User: What surface does this 67-residue minibinder cover on its target, a DUF3783 domain-containing protein from Clostridium?

Target: MNILKDRLIIAYGLNDEEIDKLNIKFKDICIKPCVSINENMGEYTLEHILKEESLSDSDTKLPEEKVIIFNGFLGVYLQQAVKKVREVLGAKPILASTTPNSVKMTLHELIDHLVKERQYYQK

Starting binder: SEKEIERKKAEIKKEIDAIKASGRSFITLKELFRISKKYDADDALMRFVYEYISEQGLHAGGDTFNQ

The predicted pose of the binder on its target:
Amino acid sequence: MNILKDRLIIAYGLNDEEIDKLNIKFKDICIKPCVSINENMGEYTLEHILKEESLSDSDTKLPEEKVIIFNGFLGVYLQQAVKKVREVLGAKPILASTTPNSVKMTLHELIDHLVKERQYYQK
Amino acid sequence: SEKEIERKKAEIKKEIDAIKASGRSFITLKELFRISKKYDADDALMRFVYEYISEQGLHAGGDTFNQ
Repeated sequence: MNILKDRLIIAYGLNDEEIDKLNIKFKDICIKPCVSINENMGEYTLEHILKEESLSDSDTKLPEEKVIIFNGFLGVYLQQAVKKVREVLGAKPILASTTPNSVKMTLHELIDHLVKERQYYQK
Repeated sequence: SEKEIERKKAEIKKEIDAIKASGRSFITLKELFRISKKYDADDALMRFVYEYISEQGLHAGGDTFNQ
């Protein structure tokens, strides 16, 4: 089964109120509620998250940042997803989309990379 | 048509190759949407785009720039 097919939002660093806002805002284009991940899940890959698999907590914590990862949002749905997040949460969250190679990366690899890029290019 | 689809794929590869040649490890979500719009891409063509990005070792996202 192709896990990249169904629309899903994976959110890191959001509190319950922010998650609720996203779920409401996305209801028309994403039936499944956001999957919230925490700072101890650095050894998970996106594939583990998409398949709802459980792993042991990492001893190393993910950085304190907001990251939102879109799965299965193609074309105009991707544009709508970005717009919806910016309307609800502003510019602070770092946005990414899954690809065949990124879905096999650990959250440490992906999120640390995204945070360093934002810090380097922030203007 | 099949010929039009192959032309679109060839042009998309050129755009993605140029991004990789510029030294970046990623393609932004804004760039992905522009490709989708420019080529009037259906889901099948966008799946090709995501597959080709992956084959080139690029990540999708990190829209951390004021774009």

Expert: It covers a hydrophobic patch around target Leu74, Leu78 and Val82, the strand from Leu95 to Ser97, and the stretch leading to Asn101. All structures and binding outcomes here are computed predictions, not measurements.

User: Each variant's swaps are made in the running best binder and kept only if they improve it. Is Phe33→Glu with Gly61→Pro favourable? Phe33 rests against target Gly75, Val76 and Gln79; Gly61 grazes the target strand.

Expert: Strongly unfavourable, by prediction. No reliable pose emerges. A charge beside the hydrophobic patch or a stiffened loop could be responsible.

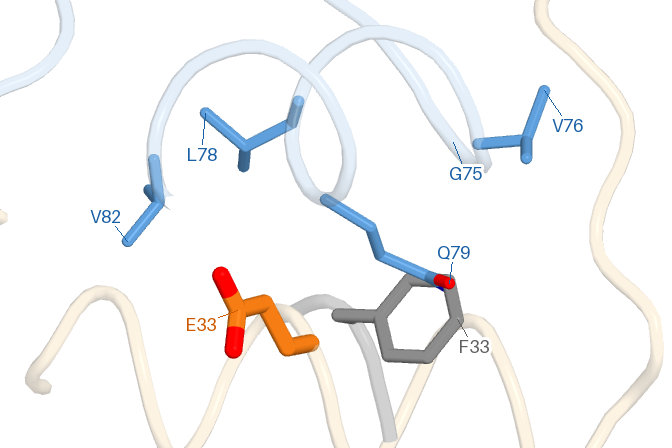
Phe33→Glu, with the old side chain gray, the new orange, and target residues including Leu78 and Gln79 blue. In every panel, a dashed line is a polar contact in that particular model; some don't hold up in repeat predictions, and the text doesn't count them.

User: Does Ser54→Met with Ala60→Ser hold on as well? Ser54 touches target Pro100 and hydrogen-bonds to target Asn101's backbone; Ala60 pairs backbones with target Ser97.

Expert: No, its predicted hold is far weaker, and its placement uncertain. Lost hydrogen bonding or crowding may explain it.

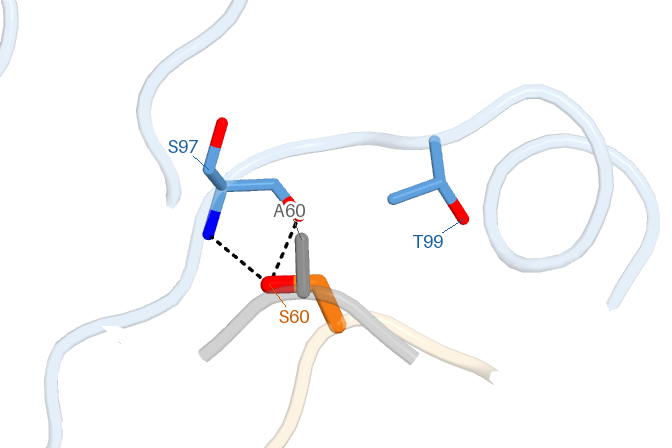
Ala60→Ser beside target Ser97 and Thr99.

User: Is Ser54→Tyr with Leu58→Gln a weaker or stronger partner? Unlike Ser54, loop residue Leu58 has no lasting contact.

Expert: Much weaker, the model suggests, with no dependable pose. Tyrosine may not fit serine's niche.

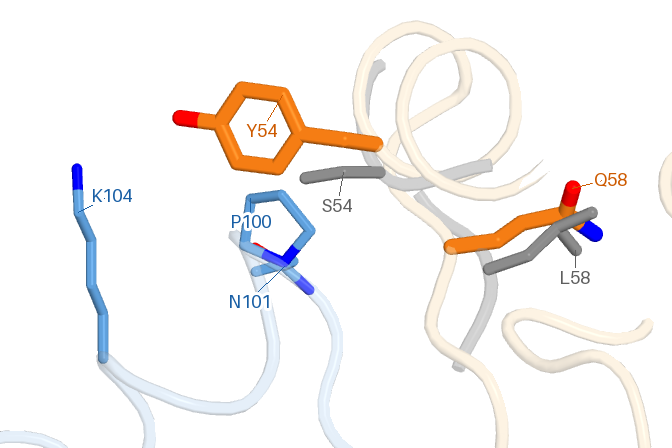
Ser54→Tyr and Leu58→Gln with target Pro100, Asn101 and Lys104.

User: Is the milder Ser54→Asn beneficial, alongside Thr64→Arg? Thr64 brushes target Tyr121.

Expert: No, it is predicted to be detrimental. Asn54 hydrogen-bonds to target Asn101 and Arg64 meets target Tyr121, but binder Leu32 and Asp43 lose contacts, perhaps because the binder shifts.

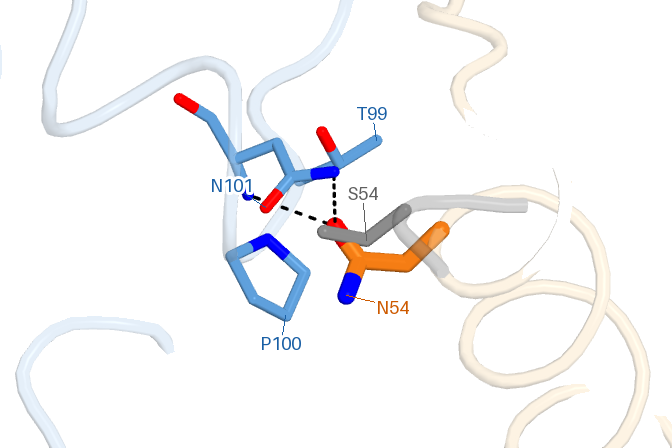
Ser54→Asn beside target Thr99, Pro100 and Asn101.

User: Back at the patch and strand, do Phe33→His and Gly61→Leu make a better or worse binder?

Expert: A worse one, as modelled. His33 hydrogen-bonds to target Gln79, and Leu61 reaches target Leu114 and Glu117. That may not repay losing phenylalanine's packing or glycine's flexibility.

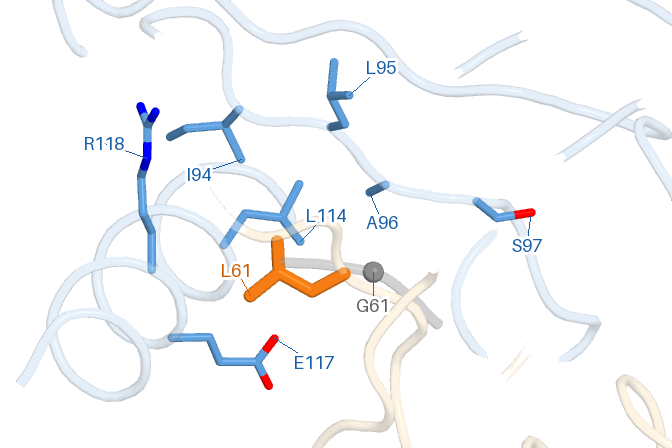
Gly61→Leu near target Leu95, Leu114 and Glu117.

User: Is Leu29→Phe with Gly62→Ile favourable? Leu29, in helix 2, nestles among target Phe70, Leu78, Val82 and the strand; Gly62 pairs backbones with target Leu95.

Expert: Unfavourable, by prediction. Ile62 keeps the pairing and reaches the helix around target Glu117, while Phe29 loses target Ser97. The added bulk may disturb the fit.

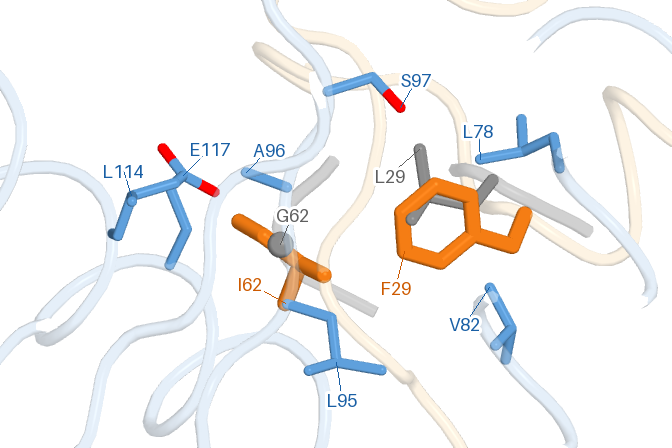
Leu29→Phe and Gly62→Ile with target Val82, Leu95 and Leu114.

User: Does Ser25→Leu with Phe65→Trp hold on as well? Ser25 skims target His113 and Glu117, and Phe65 skims target Tyr121.

Expert: Yes, about as well in the model, so the start remains the running best. Leu25 makes no stable contact and Trp65 finds target Arg86 and Ala91, suggesting some tolerance at the rim.

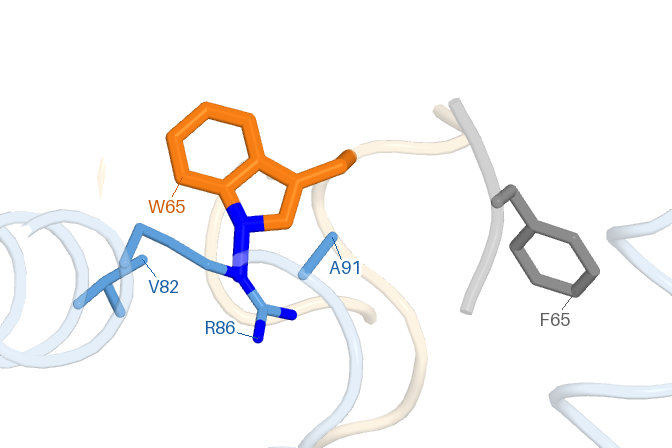
Phe65→Trp near target Arg86 and Ala91, with the old binder laid onto the new pose.

User: Is Met46→His with Arg47→Lys weaker or stronger? Both original helix 3 residues lean on target Leu74.

Expert: Weaker, the prediction suggests, without a trustworthy pose. Polar histidine may cover leucine poorly, though the lysine could also matter.

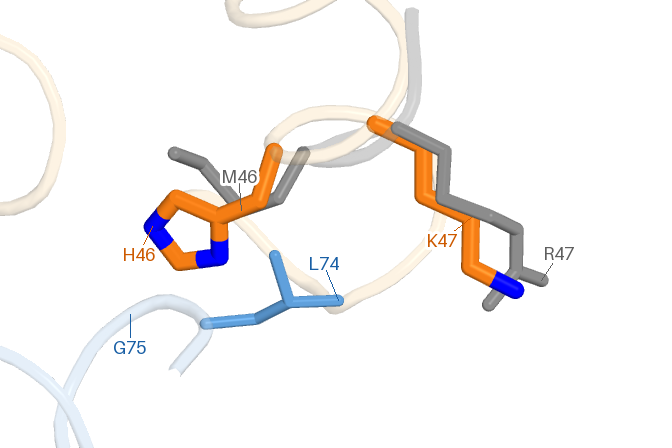
Met46→His and Arg47→Lys beside target Leu74 and Gly75.

User: Is Leu29→Phe in the patch beneficial when paired with Gly57→Ile? Gly57 has no regular target contact.

Expert: No, it is computed to be detrimental, and its placement is unclear. Both Phe29 variants suggest crowding, but each also replaces a loop glycine.

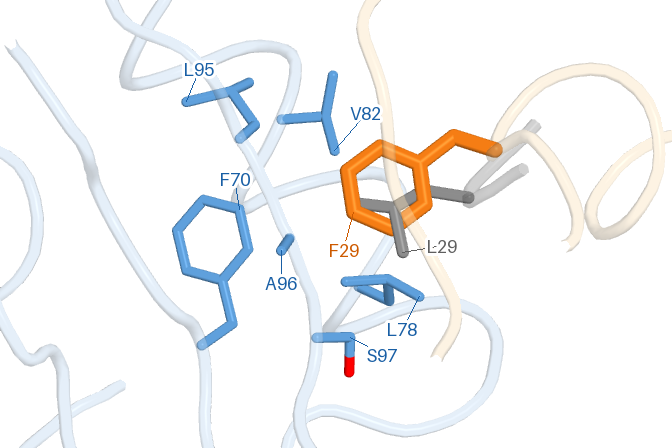
Leu29→Phe among target Phe70, Leu78, Val82 and Leu95.

User: Do Leu32→Thr and Asn66→Ile make a better or worse binder? Leu32 touches target Leu78; Asn66 grazes target Lys123.

Expert: A far worse one, by prediction, with no settled pose. Threonine may weaken helix 2 or its hydrophobic packing.

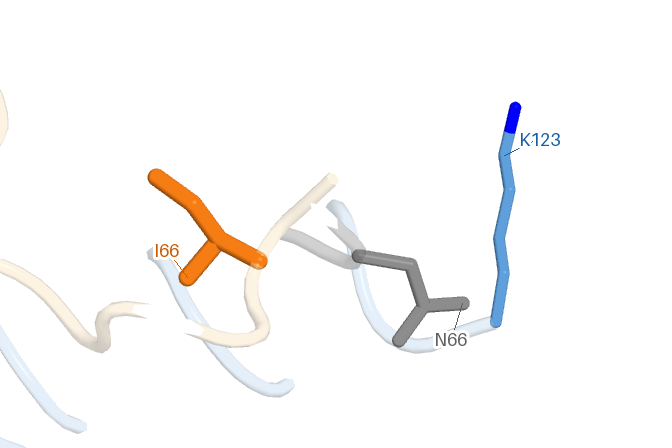
Asn66→Ile near target Lys123, with the variant laid onto the earlier design's pose.

User: Is Phe33→Arg with Ser54→Arg favourable, replacing the contacts at target Gln79 and Asn101?

Expert: Unfavourable, as computed. No clear pose forms; long, charged side chains may suit one or both sites poorly.

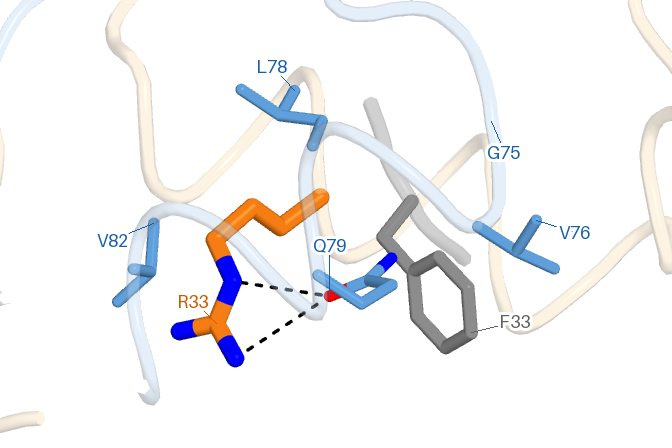
Phe33→Arg beside target Gly75, Leu78 and Gln79.

User: Does Phe33→Leu with Phe65→Leu hold on as well, without the rings near target Gly75 and Tyr121?

Expert: Yes, and even better in the model, making it the running best. Leu33 sits against target Leu78 and Gln79, while Leu65 has no lasting contact. Leucine may fit the patch better, though neither swap is tested alone.

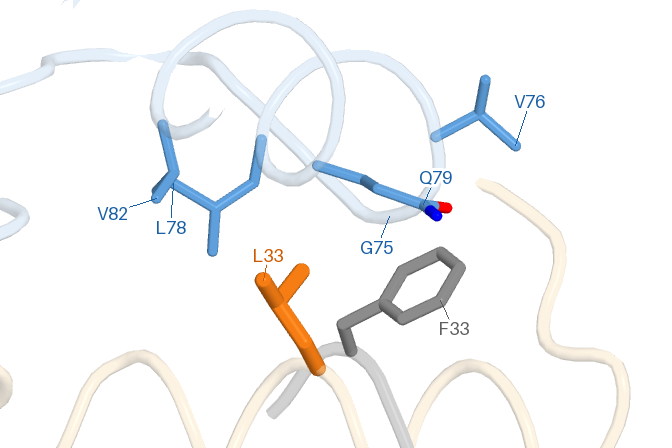
Phe33→Leu beside target Leu78, Gln79 and Val82.

User: Is Phe26→Met with Tyr50→Phe weaker or stronger? Phe26 now touches target Leu110, His113 and Leu114. Tyr50 touches target Leu74 and Thr99 and hydrogen-bonds to target Ser97.

Expert: Stronger, by prediction, so both carry forward. Met26 lies along target His113, Leu114 and Glu117; Phe50 retains target Leu74 and Ser97 without the hydrogen bond. Binder Asp63 gains a backbone hydrogen bond to target Glu117. The hydroxyl seems dispensable, and flexible methionine may help seat the loop.

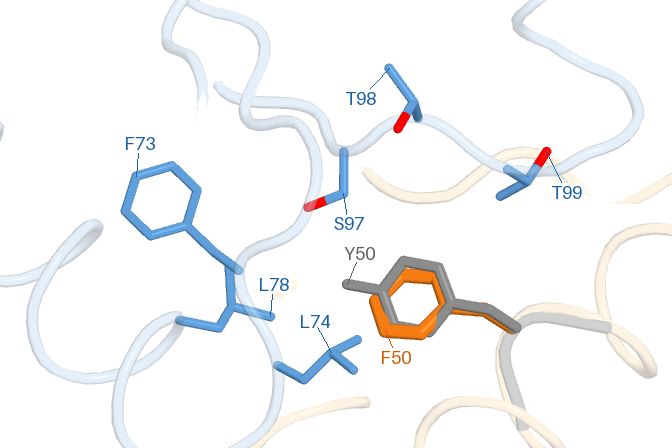
Tyr50→Phe among target Leu74, Ser97 and Thr99.

User: Is Ser54→Ile with Leu65→Met beneficial? Ser54 still bonds to target Asn101; Leu65 has no regular partner.

Expert: No, it is predicted to be highly detrimental, with no reliable placement. Isoleucine cannot supply serine's side-chain hydrogen bond, a plausible cost.

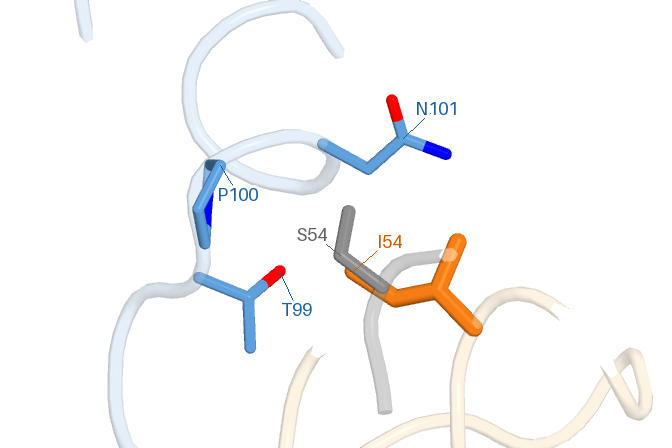
Ser54→Ile beside target Pro100 and Asn101.

User: Do Leu33→Met and Ser54→Arg, at the contacts with target Leu78 and Asn101, make a better or worse binder?

Expert: A far worse one in the model, its pose unresolved. Every larger residue tried at 54 accompanies a loss, suggesting limited room.

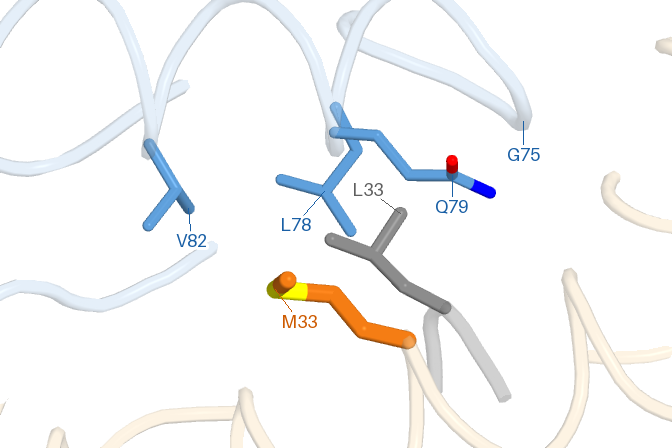
Leu33→Met beside target Leu78 and Gln79.

User: Is Ile5→Val in helix 1 with Thr64→Asp in the tail favourable? Neither old residue steadily touches the target.

Expert: Favourable, by prediction; this becomes the running best. Neither new residue makes steady contact, but binder Ile53 gains target Thr99, and binder Asp63 trades target Glu117 for Arg118. The benefit may be indirect.

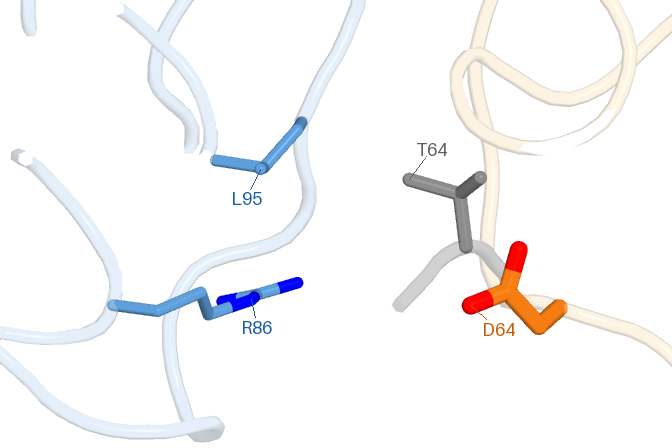
Thr64→Asp with target Arg86 and Leu95.

User: Does Ser25→Asn with Met46→Phe hold on as well? Ser25 now hydrogen-bonds to target His113; Met46 covers target Leu74.

Expert: No, it is expected to hold less well. Phe46 adds target Gly75 and Leu78, but binder Asn25 and Met26 are both off target His113, which may outweigh that gain.

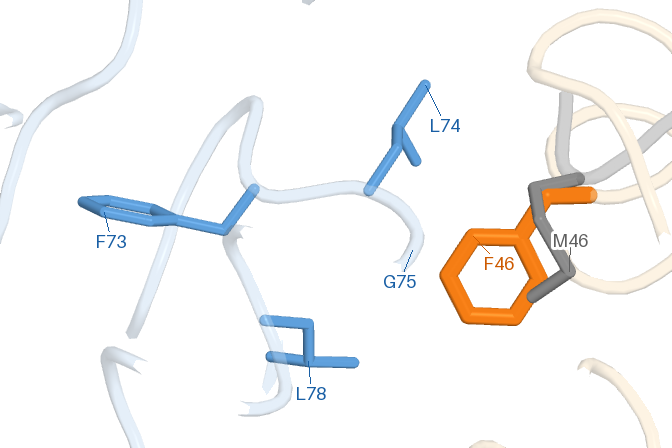
Met46→Phe beside target Leu74, Gly75 and Leu78.

User: Is Ala60→Leu with Gly62→Met weaker or stronger? Both old residues pair with the target strand's backbone.

Expert: Far weaker, as modelled, with no convincing pose. Larger side chains may keep the backbones apart.

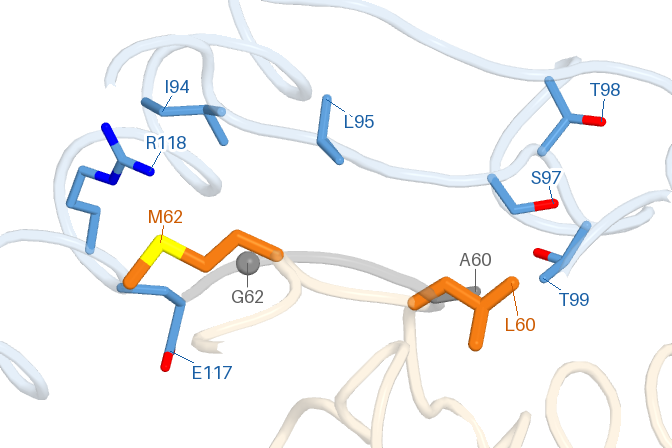
Gly62→Met and Ala60→Leu along target Leu95 and Ser97.

User: Are the reversions Asp64→Thr and Leu65→Phe beneficial? Asp64 has no stable contact; Leu65 now rests on target Tyr121.

Expert: No, they are predicted to be detrimental. Thr64 takes over target Tyr121, Phe65 finds no steady partner, and binder Ile53 loses target Thr99. At least one of Asp64 and Leu65 therefore seems to help.

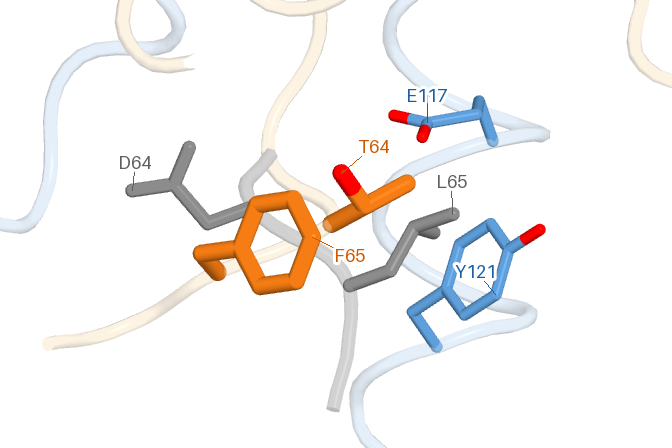
Asp64→Thr and Leu65→Phe near target Glu117 and Tyr121.

User: Which design is best overall, and what does this target want?

Expert: The best carries Ile5→Val, Phe26→Met, Phe33→Leu, Tyr50→Phe, Thr64→Asp and Phe65→Leu. It is predicted to bind far better than the start, with a confidently modelled interface.

Final binder: SEKEVERKKAEIKKEIDAIKASGRSMITLKELLRISKKYDADDALMRFVFEYISEQGLHAGGDDLNQ

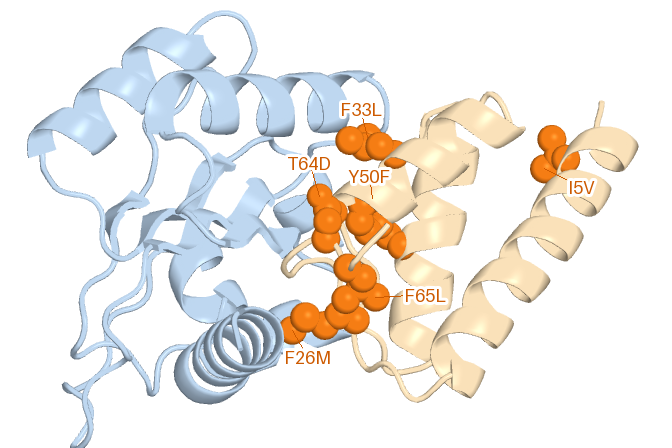
The final complex, with the target pale blue, the binder pale orange and side chains that differ from the start as orange spheres.

Because swaps come in pairs, preferences at single positions are inferences. The predictions favour leucines at binder 29 and 33 on the hydrophobic patch, Met46 and Phe50 over target Leu74, and Met26 against the helix bearing target His113. They favour small residues at the hydrogen bonds: Ser54 at target Asn101, and Ala60 and Gly62 along the target strand. In the tail, they favour Asp64 and Leu65 next to Asp63, which forms a salt bridge with target Arg118.

They argue against polar or charged residues at binder 33, rings at 29 or 46, and extra bulk at 54 or 60 to 62, even where it adds contacts.